# Nanobody substitutions at the surface of a Myroides BIG2 domain-containing protein

The target is a BIG2 domain-containing protein from Myroides. Its modelled site consists mainly of β-strands, including a stretch near the C-terminus of the sequence shown.

Target sequence: MMKKVKVALVCAMVSMGLYSCNSDDNSSSGDGYEIVAKTSDNALINNIVVVEDGATETITELGKKEWSKSFSGKKVVAVSVTGGTVDAADKAGVLTLEVVKDGKVVKTSKADGSILVATISM

Starting nanobody: QVQLVESGGGLVQAGGSLRLSCAASGSISDIYTYGWYRQAPGKQRELVAAIVTDGITLYADSVKGRFTISRGNAKNTVYLQMNSLSVEDTAVYYCAAIRIRDAGYQLDAGGWDYWGQGTQVTVSS

Backbone model:
């Protein structure tokens, strides 16, 4: 059962300069894209917050090296991802968040270290 | 210019609670990530808690379940509620902030743009 954590955080995601309204979940339109999060082998993704036209979805304790979601391109989207190295003393972790459209990476957010945050918006 | 000012530190008995406050001022409209660090005598400064967005908070394992980071209504104040304190929590506590210019960043000590002057927390047995 996926719990949607109720979060009073829409203002933080919106203040990253995104604003638009409408929903259409058809990712096969010409406006569609995918957001892909990945870590290096020594790291894991922990938390993901997705905001679509002010509606928030939160995933906690993901514990995986990859995550992705498709978007129709008709909504304002912001995604925040946290991750970290499995060994806290290891400072060589990498977290990458990419927007892929028509098979091409069109936007990238990347962090290096042990405690990592990446954000991206469309 | 950004200034961060901590308050709420002091002496407390083991098992007790304190609430630290961090007031941010200056050019803060694009500051969304705040954190609390602490430094005990003879130790390196360590991350205690961070708030990235209202839905993402991060905690050191040693404080998880006992400490809560939160943001005030006006977004220029960050709090650290510290419960069930022990002598191991004795340290200078620092507020820190990151100005987001690019989409990716780290929360290791070297990744923070602004630091407060610190507030002493002393837990007696």
């Amino acid at each position: 059962m996926m719990k949607k954590v109720k979060v009073a955080l829409v203002c933080a995601m919106v203040s990253m300069g995104l604003y638009s309204c409408n929903s259409d979940d058809n990712s096969s339109s010409g406006d569609g894209y995918e957001i892909v999060a990945k870590t290096s082998d020594n790291a894991l993704i922990n938390n993901i917050v997705v905001v679509e036209d002010g509606a928030t979805e939160t995933i906690t304790e993901l514990g995986k090296k990859e995550w992705s979601k498709s978007f129709s391109g008709k909504k304002v989207v912001a995604v925040s991802v946290t991750g970290g190295t499995v060994d806290a003393a290891d400072k060589a972790g990498v977290l990458t968040l990419e927007v892929v459209k028509d098979g091409k990476v069109v936007k990238t957010s990347k962090a290096d270290g042990s405690i990592l945050v990446a954000t991206i918006s469309m | 210019q950004v200034q961060l000012v901590e308050s709420g530190g002091g002496l407390v008995q083991a098992g007790g609670s304190l609430r630290l406050s961090c007031a941010a001022s200056g050019s803060i409209s694009d500051i969304y990530t705040y954190g609390w660090y602490r430094q005990a005598p003879g130790k390196q400064r360590e991350l205690v808690a961070a708030i990235v967005t209202d839905g993402i908070t991060l905690y050191a394992d040693s404080v998880k379940g006992r400490f809560t980071i939160s943001r005030g209504n006006a977004k220029n104040t960050v709090y650290l509620q510290m419960n069930s304190l022990s002598v191991e929590d004795t340290a200078v506590y620092y507020c820190a902030a990151i100005r987001i210019r690019d989409a990716g960043y780290q929360l290791d000590a070297g990744g923070w743009d602004y630091w407060g002057q610190g507030t002493q927390v002393t837990v007696s047995s």

Numbering runs sequentially along each chain rather than by an antibody scheme. Nothing is measured in the laboratory: all structures are predicted, and each effect is judged from the computed interface.

In the starting design, CDR3 residues 103 to 108 lie along target residues 109 to 119, while Val52 and Ile56 of CDR2 rest on neighbouring side chains. Each step modifies the incumbent, the best design so far, and is compared with it.

## CDR3 along the target backbone

Step 1 changes Thr53 to Ser and Asp108 to Lys, and predicted affinity is much lower. In the incumbent, Thr53 grazes target Val49 and Ser80, while Asp108 hydrogen-bonds to the backbone of target Ser114 and Ile115 and to the Ser114 side chain. The variant has no reliable pose. Lysine cannot accept hydrogen bonds as aspartate does, a plausible cause, although the two substitutions are not separated.

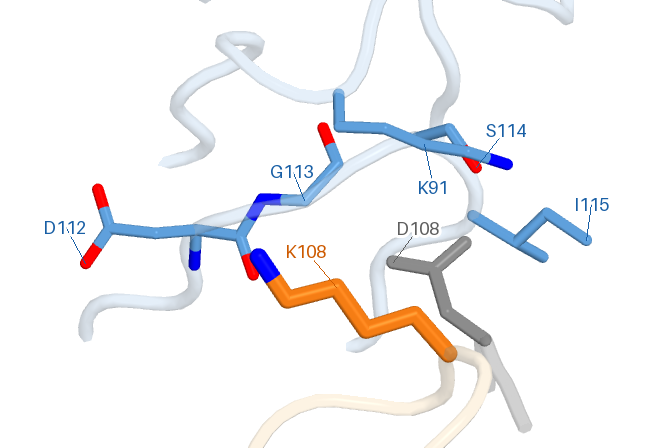
Asp108 to Lys, overlaid on the incumbent's pose near target Ser114 and Ile115, with the old side chain gray, the new one orange and target residues blue. Each close-up shows one of several predicted models, with close polar atoms joined by dashes; the text follows the consensus of the predictions, so the two can differ.

In step 2, Gly104 to Glu lowers predicted affinity. The glycine backbone hydrogen-bonds to target Ser109, and the variant cannot be placed with confidence. This close approach may leave little room for a side chain, or may need glycine's flexibility.

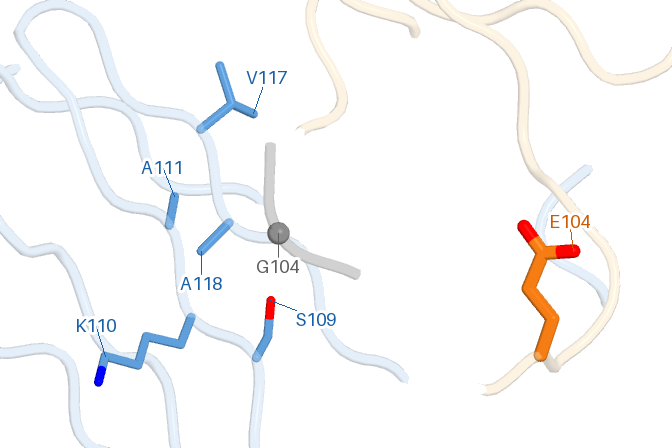
Gly104 to Glu, overlaid on the incumbent's pose beside target Ser109, Lys110 and Ala111.

Step 3 pairs Gly104 to Met with Asp108 to Gln, giving much lower predicted affinity. Both original residues hydrogen-bond to the target, and no dependable pose remains without them. Methionine adds bulk, while glutamine is longer than aspartate and uncharged, so either could disturb the fit.

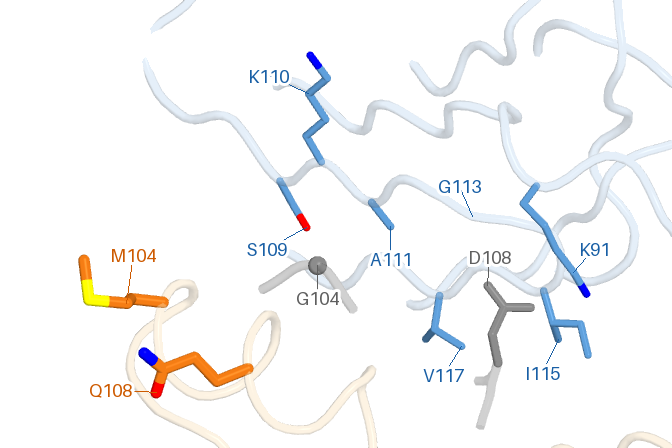
Gly104 to Met and Asp108 to Gln, overlaid on the incumbent's pose near target Ser109 and Ile115.

With Ala103 to Val and Asp108 to Asn in step 4, predicted affinity is lower. Ala103 bonds through its backbone to target Ser109 and Thr119; the variant's contacts are uncertain. Asparagine keeps aspartate's shape but loses the charge and an acceptor oxygen, which may matter, though the branched valine could also be responsible.

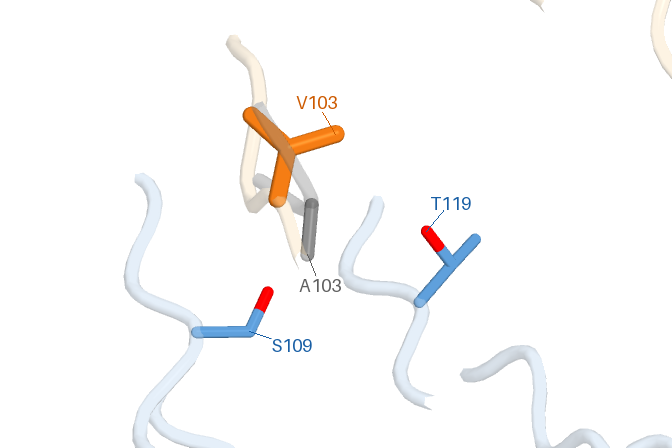
Ala103 to Val, with target Ser109 and Thr119.

## CDR2 and the edge of the site

Step 5 combines Asp54 to Trp with Asp108 to Arg, and predicted affinity falls sharply. Asp54 has no stable target contact to lose, whereas arginine removes the acceptors facing target Ser114 and Ile115. That points toward position 108, but without a trustworthy pose a tryptophan clash cannot be excluded.

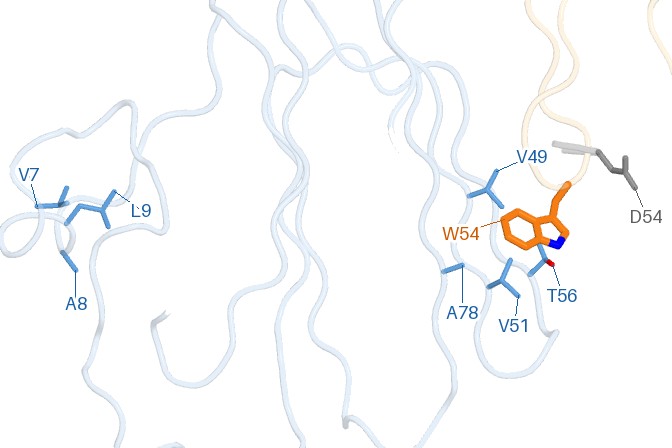
Asp54 to Trp, with target Leu9, Val49 and Thr56.

Tyr32 to Gln and Thr53 to Asn, in step 6, leave predicted affinity about the same. Position 32 in CDR1 goes from no steady contact to brushing target Thr119. Position 53 loses its light touch on target Val49 and Ser80, and binder Val52 no longer rests on target Val117. These contacts appear to matter little here, and the incumbent stays.

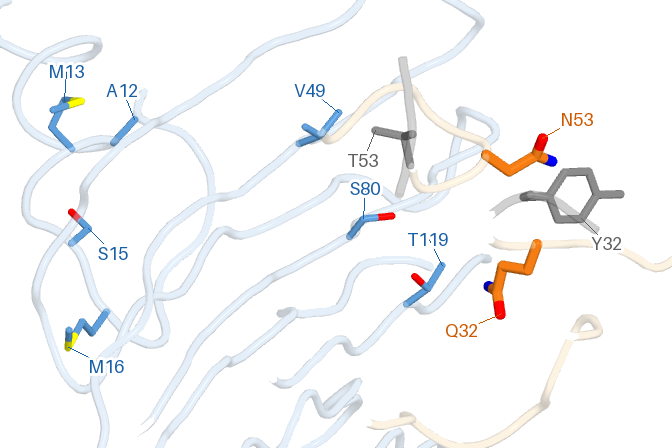
Thr53 to Asn and Tyr32 to Gln, with target Val49, Ser80 and Thr119.

Step 7 changes Thr53 to Met and Asp54 to Ile, with essentially unchanged predicted affinity. Met53 settles against target Ser80, and Ile54 against target Val49 and Thr56. Binder Asp108 gains packing with target Ile115, but Gly104 loses its bond to target Ser109. The gains and the loss may cancel, and neither substitution is kept.

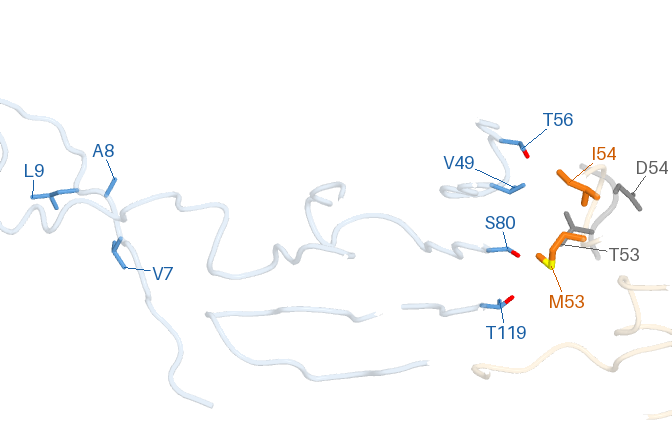
Thr53 to Met and Asp54 to Ile, with target Val49, Thr56 and Ser80.

## CDR3 beside target Ile115

In step 8, Gln106 to Thr gives much higher predicted affinity. Glutamine only skims target Asp112, Gly113, Ile115 and Leu116, whereas threonine hydrogen-bonds to the Ile115 backbone. Binder Asp54 also gains a hydrogen bond to target Ser80. Threonine holds its hydroxyl close to the main chain and favors an extended conformation, both of which probably suit a segment paired with a target strand. This variant becomes the incumbent.

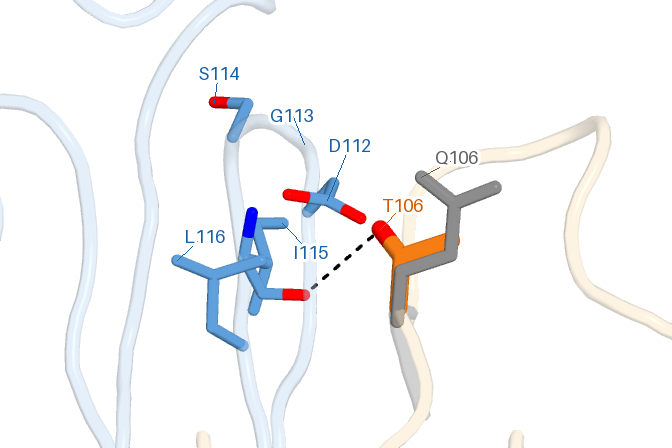
Gln106 to Thr, with target residues Asp112 through Leu116.

Step 9 introduces Ala103 to Asn and Leu107 to Val, and predicted affinity is lower. Position 103 makes only glancing contacts around target Ser109 and Lys110, before and after. Val107 retains leucine's backbone bond and packing with target Ile115 but no longer reaches Val117. The lost hydrophobic contact is the likelier explanation, though it is not tested alone.

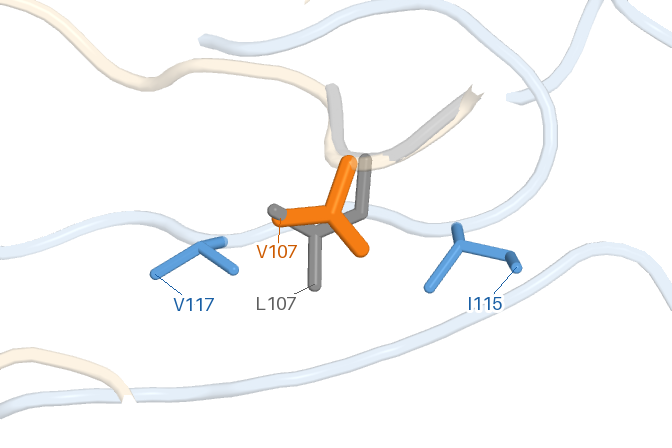
Leu107 to Val, with target Ile115 and Val117.

## The sheet face and the flanks of the CDR3 segment

Gly55 to Leu and Leu58 to Ile, in step 10, raise predicted affinity. Where glycine has no steady contact, Leu55 lies against target Leu9 and Val49. Ile58 packs against target Thr82, replacing faint contacts with Asn47, Thr82 and Ile115. The added nonpolar burial seems to outweigh the loss of the bond between binder Asp54 and target Ser80. Both substitutions are carried forward, with their separate contributions unknown.

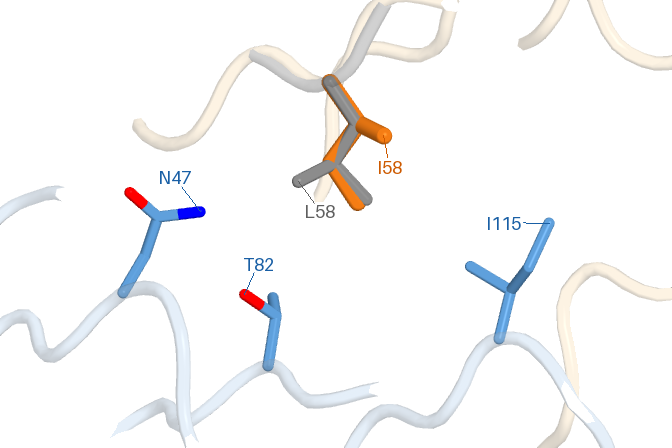
Leu58 to Ile near target Asn47, Thr82 and Ile115, with the earlier binder overlaid on the variant's pose.

Step 11 changes Tyr32 to Phe and Asp108 to Tyr; predicted affinity is much lower. In the incumbent, Tyr32 leans on target Ala12 and Asp108 bonds to the backbone of target Ser114 and Ile115. The variant yields no credible pose. Phenylalanine preserves the ring at 32, so the bulky replacement for aspartate is the stronger suspect.

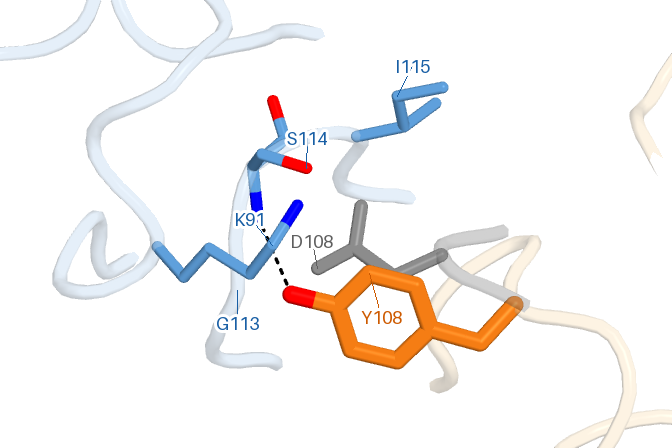
Asp108 to Tyr, with target Lys91, Ser114 and Ile115.

In step 12, Ala103 to Tyr and Tyr105 to Val bring a large drop in predicted affinity. Val105 keeps the backbone bond to target Val117 but loses the ring's packing there, and the pose shifts. Tyr103 makes backbone bonds to target Ser109 and Thr119, where alanine only brushes Ser109. Binder Ile100 meets target Thr119, and binder Asp102 gains a salt bridge to target Lys107 and contact with Ile120. These additions do not compensate, suggesting that the aromatic packing or the original pose matters more.

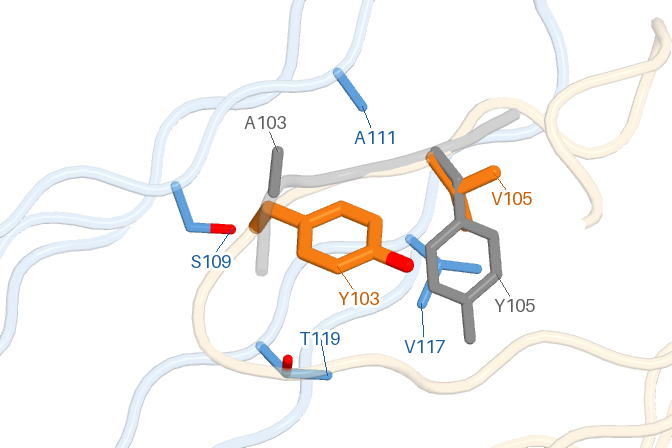
Tyr105 to Val and Ala103 to Tyr, with target Ser109, Val117 and Thr119.

Step 13, Leu55 to Val with Asp108 to Arg, also has much lower predicted affinity. No pose is reliable enough to show new contacts. Valine may fall short of target Leu9 and Val49, and arginine is poorly suited to reproduce aspartate's bonds to the target backbone.

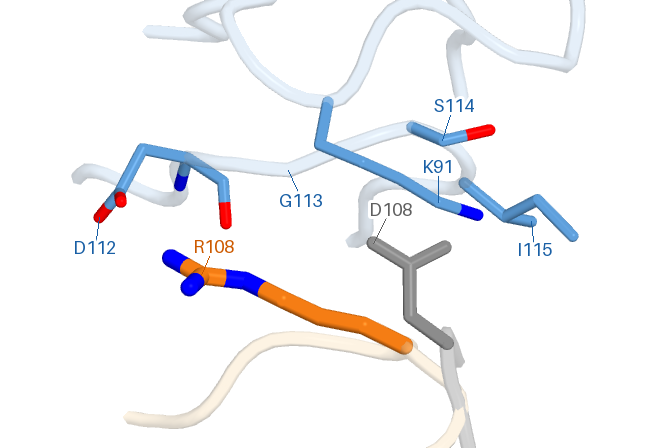
Asp108 to Arg, overlaid on the incumbent's pose near target Lys91, Ser114 and Ile115.

Step 14 changes Tyr32 to Ala and Ala103 to Asp, and predicted affinity is higher. Ala32 gives up the contact with target Ala12, while position 103 goes from grazing target Ser109 to hydrogen-bonding with the backbone of target Lys110. The new bond is a plausible source of the gain, but removing the tyrosine may contribute. Both substitutions join the incumbent.

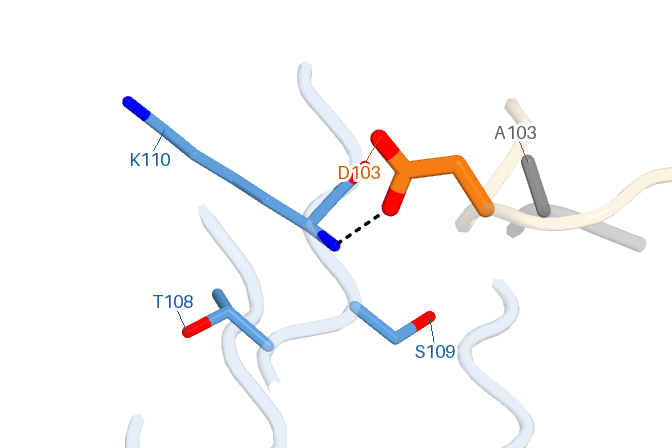
Ala103 to Asp, with target Thr108, Ser109 and Lys110.

With Ile56 to Val and Asp108 to Ala in step 15, predicted affinity is far lower. Val56 still meets target Asn47 but loses Val49 and Thr82. Ala108 has no side-chain acceptor and only skims target Ser114 and Ile115, and the pose moves. Either shortened side chain, or both, could account for the decline.

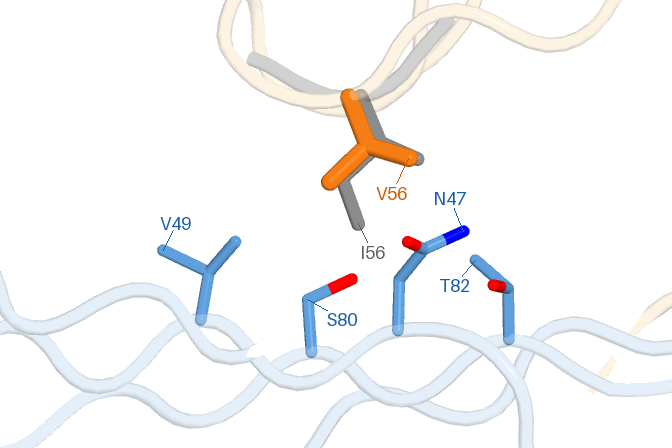
Ile56 to Val, with target Asn47, Val49 and Thr82.

In step 16, Asp103 to Ser leaves predicted affinity about level. Serine lightly touches target Ser109 and Lys110 without aspartate's bond to the backbone. That bond therefore seems dispensable, and the contacts do not fully explain the gain in step 14. The incumbent retains Asp103.

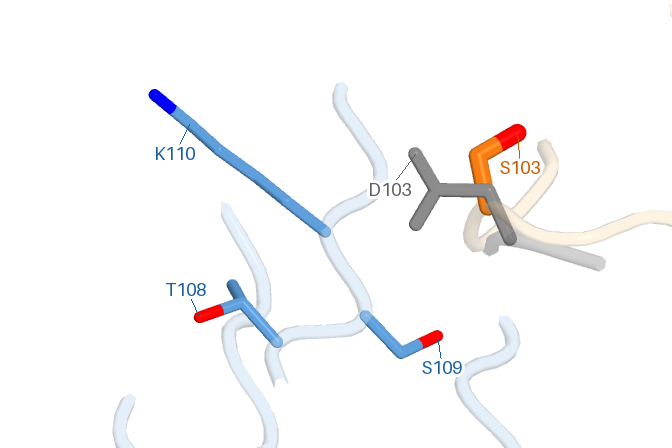
Asp103 to Ser, with target Thr108, Ser109 and Lys110.

## The interface as a whole

The best design is the one from step 14, with a confidently modelled interface and much higher predicted affinity than the start. It carries Tyr32 to Ala, Gly55 to Leu, Leu58 to Ile, Ala103 to Asp and Gln106 to Thr.

Final nanobody: QVQLVESGGGLVQAGGSLRLSCAASGSISDIATYGWYRQAPGKQRELVAAIVTDLITIYADSVKGRFTISRGNAKNTVYLQMNSLSVEDTAVYYCAAIRIRDDGYTLDAGGWDYWGQGTQVTVSS

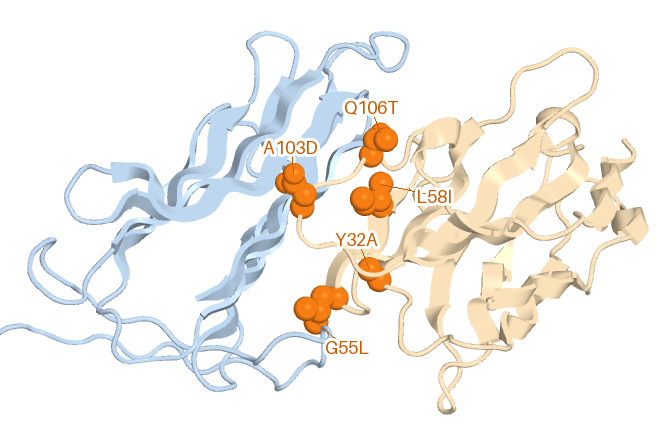
The final complex, with the target pale blue, the binder pale orange and side chains that differ from the start as orange spheres.

The predictions favor a CDR3 that pairs backbone to backbone with target Lys110, Ile115 and Val117. Along it, they favor glycine at 104, an aromatic ring at 105 over target Val117, and a leucine at 107 long enough to span target Ile115 and Val117. Short polar side chains bond to the target backbone: Thr106 gives the clearest individual gain, and Asp108 engages target Ser114 and Ile115. Every variant lacking Asp108 has lower predicted affinity, although each also carries a second substitution.

In CDR2, the predictions favor aliphatic side chains at 55, 56 and 58, covering target Asn47, Val49 and Thr82. Binder positions 32, 53 and 54 appear more tolerant, and either aspartate or serine serves at 103. The changes to avoid are a long side chain at 104, replacement of Asp108, and trimming of the side chains that pack at 56, 105 and 107.